User: The target is an acyltransferase MbtK/IucB-like conserved domain-containing protein from Pseudomonadota: MTELIYPARQRPALNPDLALRDLNLDTDIAILHPWYQMDYAHFWNMQNMTPEATRAFYADALASGAMRAYMGFYRGEPAFVVERYEPRLDEVSTRYEVADGDVGMHFFVAPSSAPIRNFTRDVLRVVMAFMFDHCQAKRVVVEPDIRNTKVHRLNHQVGFVDSAVIQLSWKTAQLSFCTASDFAQTLEG

The starting design is a 63-residue minibinder: MEFPFASQEEIRERLRERVEAGDIAGAEDFLLELLERAKEEGMNPREVAFTLFRLLRRIKEEQ

Computed backbone of the complex, before any changes:
């Protein structure tokens, strides 16, 4: 059993029911892979893969040091996943000049049969705090598909500022950045 | 990972030729062509992009 590494309840501004732990390749692929095959997950871009390919993707990414991955929980139940990646080792480095302290982030929230008001925003707030507190990011970098209008609004709500639209091999993306100061200001209001 | 239109050894050798010539932009352009071909074959573009850019990084490290 992998222990929690970031219980959100230790920070008053965060939803206390959320927590993170390191991804466990032995148990978590069975949870993540079905989430990724749903039509809902189309912007996550891990469809048309076997469970074995999904496991291999994460195993290779972790072994190379290019990415760390974390399973997220709501009230002890699996609810989201976070990827922290090194932009210098990613395709994104061909499209912008990576600065020291840049840390890349992807997150995915599983669909829920019981909607919770502002849940995805609450998750993103925890993810951002985790990136600055635990991952020692100076600036968080995201590159969501330009068509994903919901995530663009959420990113702006937590302090991301849009930069260039960039062409990646697998999507046209809105490059956006958020500093610790940018994020902290959104928690005051 | 296997590609239906080229072996990994063929891909690796073509990348090495470009990198040894100092043509990093040409190596990247070749990868982008392969990614487009892979998308046409229905392969997962995120998985393919990750695989191909890792190959390029390893070859660059050999320099």
């Amino acid at each position: 059993m992998t222990e929690l590494i970031y219980p959100a309840r230790q920070r008053p501004a965060l939803n206390p029911d959320l927590a993170l732990r390191d991804l466990n390749l032995d148990t978590d692929i069975a949870i993540l892979h079905p989430w990724y095959q749903m039509d809902y997950a189309h912007f996550w871009n891990m469809q048309n893969m076997t469970p074995e390919a999904t496991r291999a993707f994460y195993a290779d990414a972790l072994a190379s040091g290019a990415m760390r991955a974390y399973m997220g929980f709501y009230r002890g139940e699996p609810a989201f996943v976070v990827e922290r990646y090194e932009p210098r080792l990613d395709e994104v480095s061909t499209r912008y000049e990576v600065a020291d302290g840049d840390v890349g982030m992807h997150f995915f929230v599983a669909p829920s049969s019981a909607p919770i008001r502002n849940f995805t925003r609450d998750v993103l707030r925890v993810v951002m705090a985790f990136m600055f507190d635990h991952c020692q990011a100076k600036r968080v970098v995201v590159e969501p598909d330009i068509r994903n209008t919901k995530v663009h609004r959420l990113n702006h709500q937590v302090g991301f500022v849009d930069s260039a639209v960039i062409q990646l091999s697998w999507k046209t993306a809105q490059l956006s950045f958020c500093t610790a100061s940018d994020f902290a200001q959104t928690l005051e209001g | 990972m296997e590609f239906p239109f080229a072996s990994q050894e063929e891909i690796r050798e073509r990348l090495r030729e470009r990198v040894e010539a100092g043509d990093i932009a040409g190596a990247e352009d070749f990868l982008l062509e392969l990614l487009e071909r892979a998308k046409e074959e229905g392969m997962n573009p995120r998985e393919v992009a990750f695989t191909l850019f890792r190959l390029l990084r390893r070859i660059k490290e050999e320099q």

Where do they meet?

Advisor: Mostly along the binder's third helix and the loop before it. They face target loops around Asn45, Leu89 and Trp170, helices bearing Phe57 and Glu91, and the strand residues Glu83 and His106. Every structure and effect on binding here comes from computation, not experiment.

User: How does binding shift, if at all, with Arg46→Ala in the binder?

Advisor: Arg46 lies against target Asn45, Met46, Phe57 and Trp170, forms a salt bridge with Glu83 and hydrogen-bonds to His106. Predicted binding shifts sharply downward, and no reliable pose emerges. Alanine probably lacks the reach and charge this site needs.

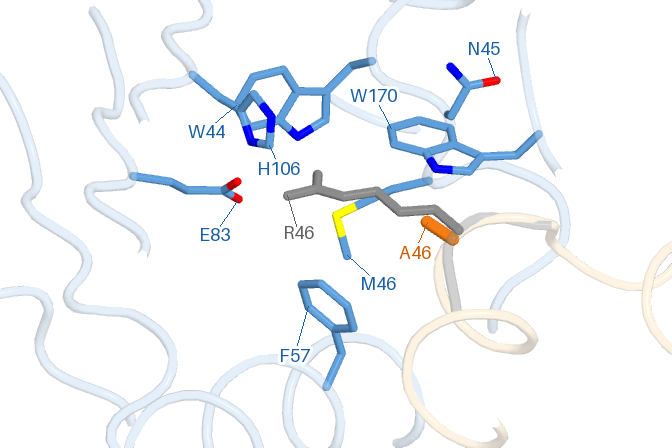
Arg46→Ala is overlaid on the earlier pose, with the old side chain gray, the new one orange and target residues, including Glu83 and His106, blue. Each close-up shows one of several predicted models, with close polar atoms joined by dashes; some don't hold up in repeat predictions, and the text doesn't count them.

User: Does Arg46→Ala/Arg57→Gly improve affinity?

Advisor: This also removes binder Arg57, which hydrogen-bonds to the target's Arg88 backbone and touches Leu89. No, predicted affinity drops steeply, again without a dependable pose. Losing Arg46 could account for that alone.

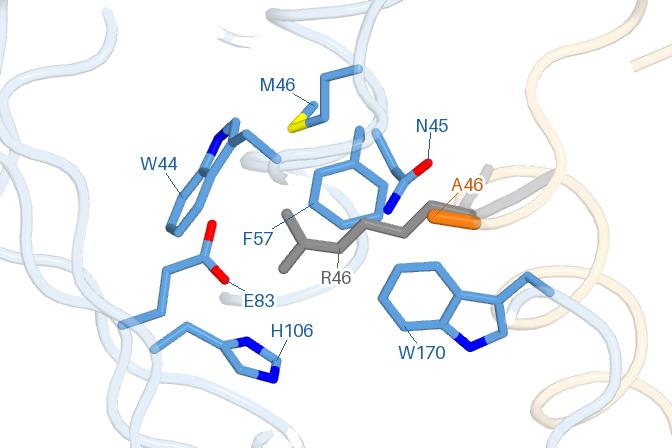
Arg46→Ala is laid onto the earlier pose near target Glu83, His106 and Trp170.

User: Is Pro45→Asp/Phe53→Trp bad news for binding?

Advisor: Pro45 rests on target Trp170, and Phe53 on target Glu91 and Thr94. No, the prediction is good news, and this becomes the baseline. Both positions keep their contacts, Trp53 adds a hydrogen bond to target Glu91, and binder Arg58 gains one to the target's Ser64 backbone. Tryptophan's ring NH may help, though neither change is tested alone.

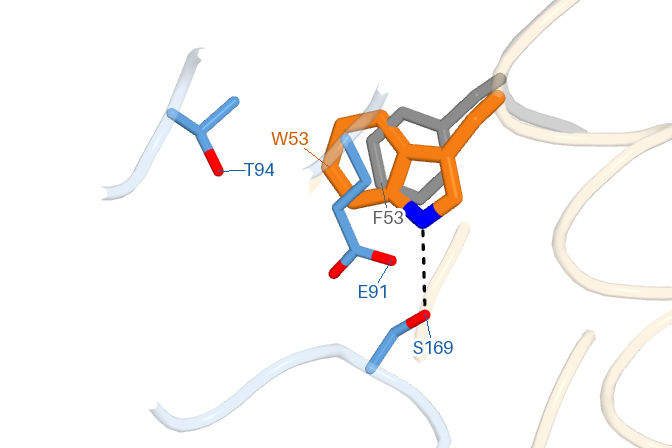
Phe53→Trp is shown with target Glu91, Thr94 and Ser169.

User: Would Arg46→Leu/Glu47→Arg be a gain or a loss?

Advisor: In this baseline, Arg46 pairs with target Glu83 and bonds to the Trp44 backbone, while Glu47 touches target Met49. A large predicted loss, with no trustworthy pose. Leucine cannot make a salt bridge, and an arginine next door apparently fails to compensate.

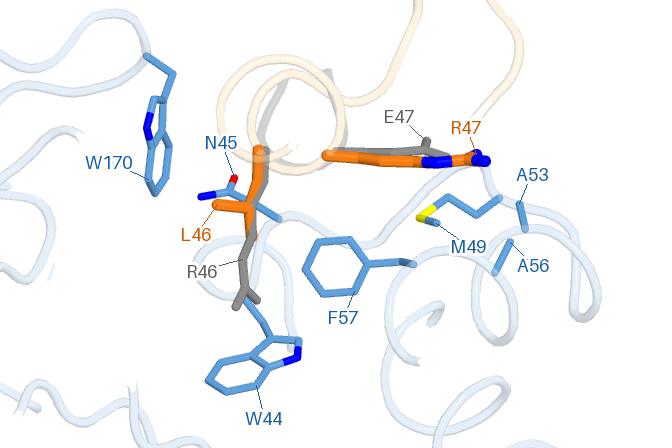
Arg46→Leu/Glu47→Arg appears among target Trp44, Met49, Phe57 and Trp170.

User: Which way does binding move with Arg46→Glu/Glu61→Phe?

Advisor: Arg46 holds the bridge to target Glu83, whereas Glu61 only grazes target Leu89. Computed binding moves far downward, and the binder's placement is uncertain. Glutamate would plausibly repel target Glu83, although phenylalanine may share the blame.

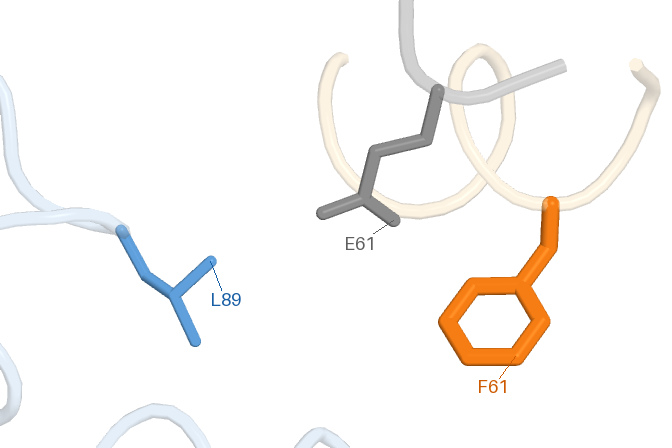
Glu61→Phe is overlaid on the earlier pose beside target Leu89.

User: Does affinity improve with Phe50→Lys/Arg57→Asp?

Advisor: Phe50 sits against target Phe57 and Ala61, and Arg57 against target Arg88 and Leu89. No, predicted affinity is about steady, so the baseline stays. Lys50 still touches target Phe57 and forms a salt bridge with Asp90, while Asp57 makes little contact. The new charge pair may offset the lost interactions.

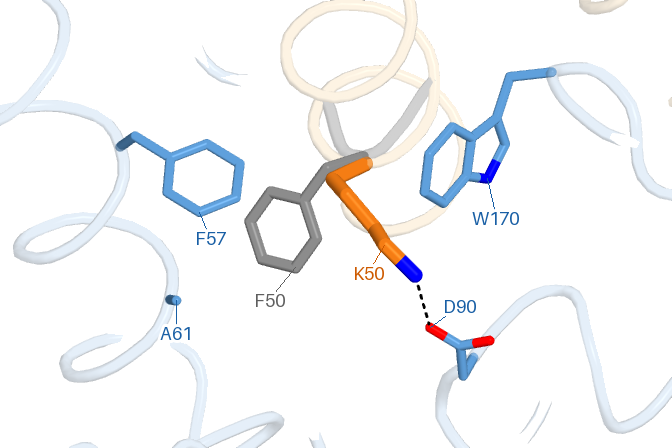
Phe50→Lys is shown with target Phe57, Ala61 and Asp90.

User: Is Arg46→Tyr/Trp53→Lys bad news?

Advisor: Arg46 pairs with target Glu83, and Trp53 bonds to target Glu91 while leaning on Thr94. Yes, very bad news in the prediction, which offers no credible pose. Tyrosine lacks the charge and lysine the broad ring, so either could be responsible.

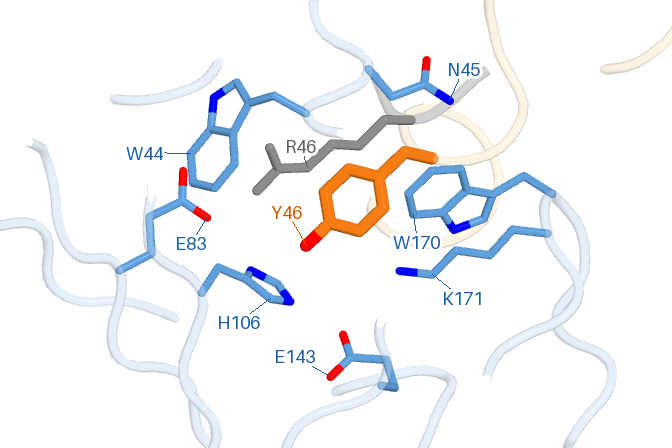
Arg46→Tyr is laid onto the earlier pose near target Glu83, His106 and Trp170.

User: Is Arg58→Lys/Glu61→Met a gain or a loss?

Advisor: Arg58 bonds to the target's Ser64 backbone, and Glu61 brushes target Leu89. A heavy computed loss, leaving the pose unresolved. These modest contacts do not explain so large an effect.

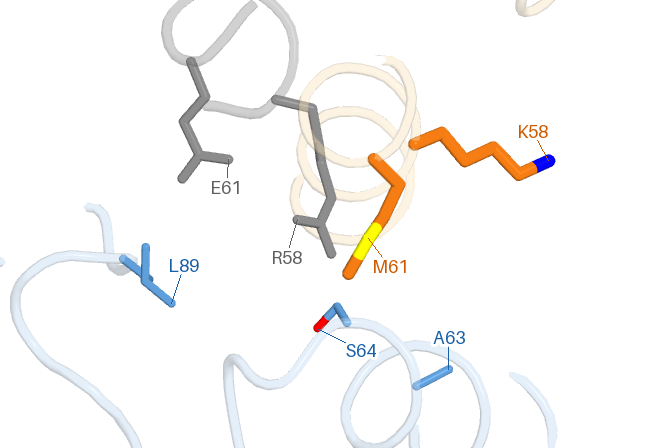
Arg58→Lys/Glu61→Met is overlaid on the earlier pose by target Ala63, Ser64 and Leu89.

User: How does binding shift with Asn44→Glu/Arg58→Tyr?

Advisor: Asn44, in the binder's loop, hydrogen-bonds to the target backbone at Asn45 and Gln47 and touches Met49. Arg58 bonds to target Ser64. Predicted binding shifts steeply downward, with no convincing pose. Glutamate cannot donate hydrogen bonds as asparagine does, which may matter, but this round does not separate the changes.

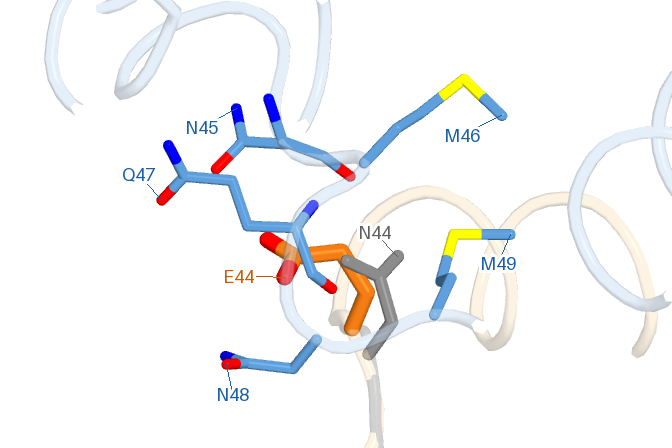
Asn44→Glu appears beside target Asn45, Gln47 and Met49.

User: Does Arg46→Thr/Trp53→Tyr raise affinity?

Advisor: Arg46 reaches target Glu83, and Trp53 meets target Glu91 and Thr94. No, modelled affinity drops greatly, and no firm pose is found. Tyrosine keeps an aromatic ring, so the short, neutral threonine is the likelier cause.

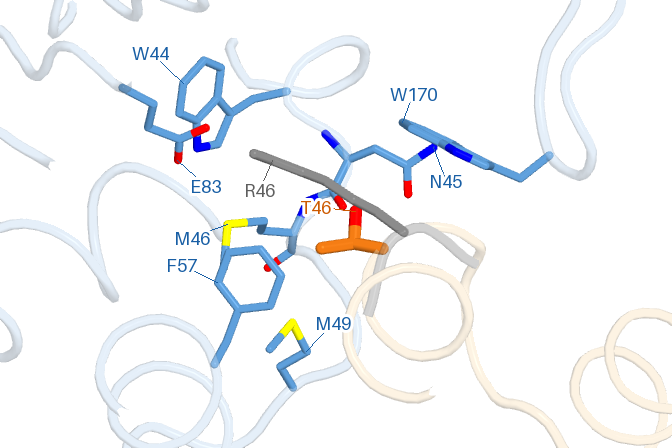
Arg46→Thr is laid onto the earlier pose near target Trp44, Glu83 and Trp170.

User: Is Glu47→Pro bad news for binding?

Advisor: Glu47, near the start of the third helix, touches target Met49. No, it is predicted to be very good news, and it joins the baseline. Pro47 contacts both Met49 and Phe57 of the target. Binder Asn44 settles against target Asn45 and Met46, and binder Gln8 bonds to target Asp60, though Arg46 loses its bond to target Trp44. Proline is often tolerated in a helix's first turn, and its nonpolar ring probably suits this patch better than a carboxylate.

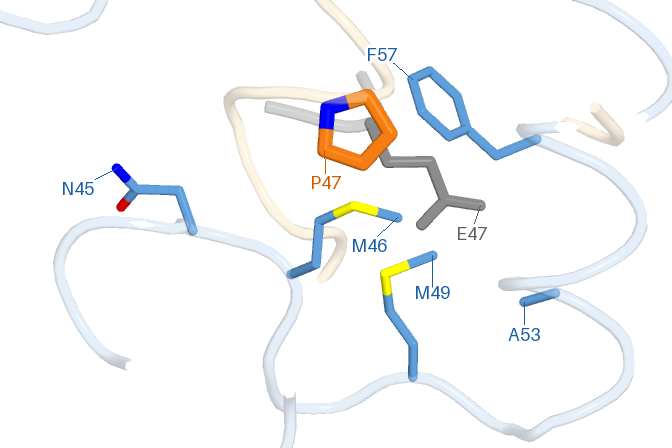
Glu47→Pro is shown with target Met46, Met49 and Phe57.

User: Would Met1→Val/Ala49→Ile be a gain or a loss?

Advisor: Met1 skims target Ala56 and Asp60, and Ala49 rests on target Trp170. A large predicted loss. Val1 remains peripheral and Ile49 still meets Trp170, but binder Gln8 and Arg54 lose their bonds to target Asp60, and Phe50 loses target Met67. The bulkier isoleucine may push the helix out of position, though its effect is not isolated.

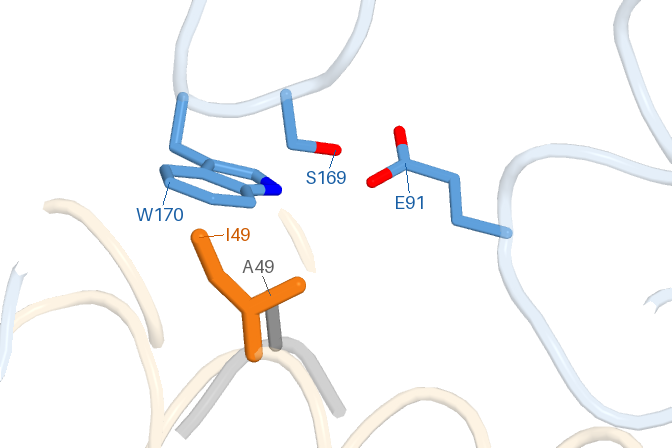
Ala49→Ile appears with target Glu91, Ser169 and Trp170.

User: Does binding shift with Asp29→Arg/Arg54→Phe?

Advisor: Asp29, on the second helix, has no lasting target contact. Arg54 forms a salt bridge with target Asp60 and touches Ser64 and Ala66. Predicted binding shifts upward, and both changes enter the baseline. Arg29 also lacks a steady partner, while Phe54 spans target Ser64, Ala66 and Leu89. Binder Phe50 trades target Ala61 for Tyr85, and Arg58 lets go of target Ser64 and Leu89. Nonpolar packing by Phe54 is a plausible reason, but the gain belongs to the pair.

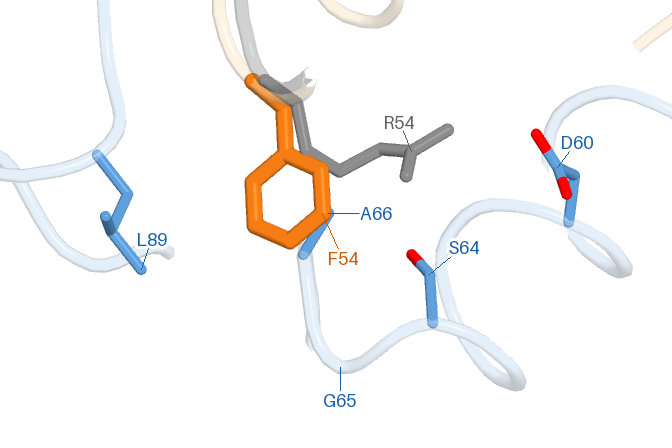
Arg54→Phe is shown with target Asp60, Ser64, Ala66 and Leu89.

User: Does Asn44→Ile improve affinity?

Advisor: Asn44 bonds to the target backbone at Asn45 and Gln47 and nestles against Met46 and Met49. No, predicted affinity drops sharply. The binder repositions, with Ile44 against target Ser169 and Trp170. Asparagine's amide probably pins the loop in a way isoleucine cannot.

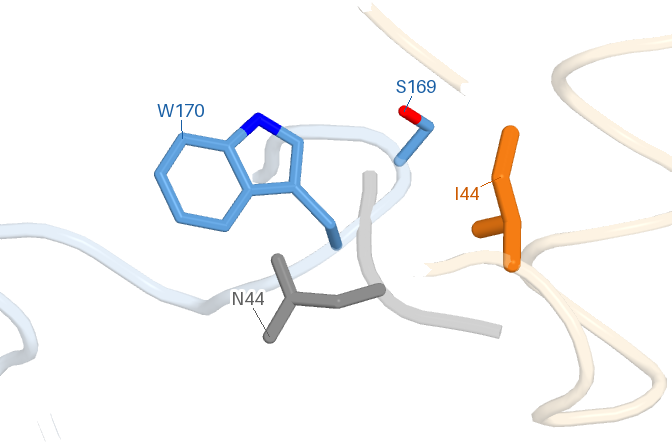
Asn44→Ile appears near target Ser169 and Trp170, with the old binder laid onto the new pose.

User: Is Arg57→Gly bad news on its own?

Advisor: Arg57 bonds to the target's Arg88 backbone and Ser93, and touches Leu89. No, the prediction is neither good nor bad, and the baseline keeps arginine. Gly57 scarcely reaches target Leu89, while binder Arg58 regains its bond to target Ser64, perhaps compensating.

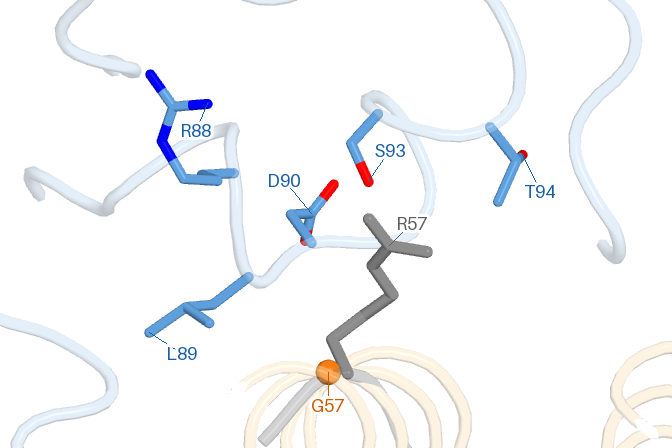
Arg57→Gly is shown with target Arg88, Leu89 and Ser93.

User: Is Asp45→Ser/Arg46→Asn a gain or a loss?

Advisor: Both residues touch target Trp170, and Arg46 also engages target Glu83 and His106. A large computed loss, without a reliable pose. Asparagine is polar, but presumably too short, and it lacks arginine's charge.

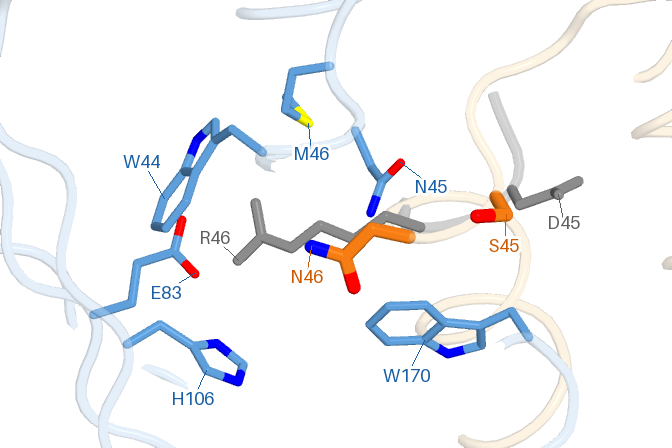
Asp45→Ser/Arg46→Asn appears with target Glu83, His106 and Trp170.

User: How does binding shift with Phe54→Gln/Arg57→Val?

Advisor: Phe54 covers target Ser64, Ala66 and Leu89, and Arg57 bonds to target Arg88 and Ser93. Predicted binding shifts far downward. Gln54 bonds to the backbone of target Leu89 and Val57 touches that residue, but Trp53 loses its hydrogen bonds to target Glu91 and Ser169. Since glycine is tolerated at binder position 57, losing the Phe54 ring is the likelier cause, though valine may contribute.

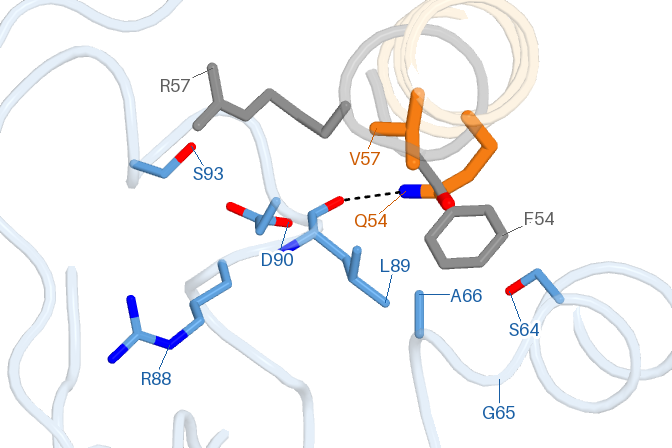
Phe54→Gln/Arg57→Val is shown with target Ser64, Ala66, Arg88 and Leu89.

User: Which design ranks best overall?

Advisor: The one carrying Asp29→Arg/Pro45→Asp/Glu47→Pro/Phe53→Trp/Arg54→Phe, predicted to bind far better than the start: MEFPFASQEEIRERLRERVEAGDIAGAERFLLELLERAKEEGMNDRPVAFTLWFLLRRIKEEQ

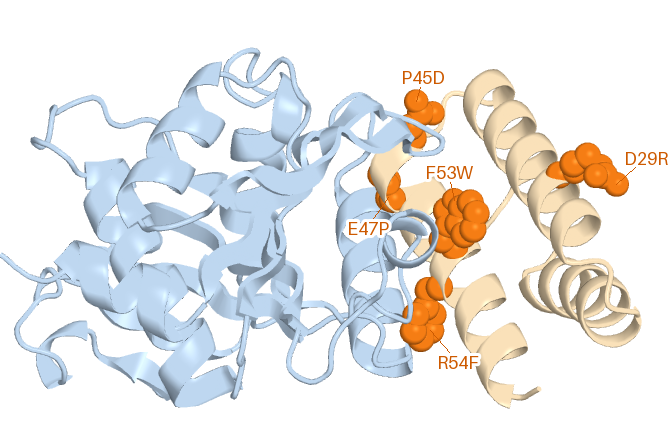
The whole final complex shows the target in pale blue and the binder in pale orange, with side chains that differ from the start as orange spheres.

User: What does this target want from a binder?

Advisor: The predictions favor two polar anchors on the binder: Arg46, long and positive, reaching target Glu83 and His106, and Asn44, whose amide bonds to the target backbone. Beside them, they favor proline at position 47, against target Met49 and Phe57.

Further along the helix, the favored face is aromatic. Phe50 meets target Phe57, Met67 and Tyr85, Trp53 meets target Glu91 and Thr94, and Phe54 meets target Ala66 and Leu89. That evidence comes from paired changes, and lysine at binder position 50 is tolerated in one pairing. Binder Arg57 appears dispensable despite its hydrogen bonds.

The predictions argue most strongly against replacing Arg46 or Asn44. More tentatively, they discourage adding bulk at binder position 49, giving up the rings at 53 and 54, or changing 58 and 61 together.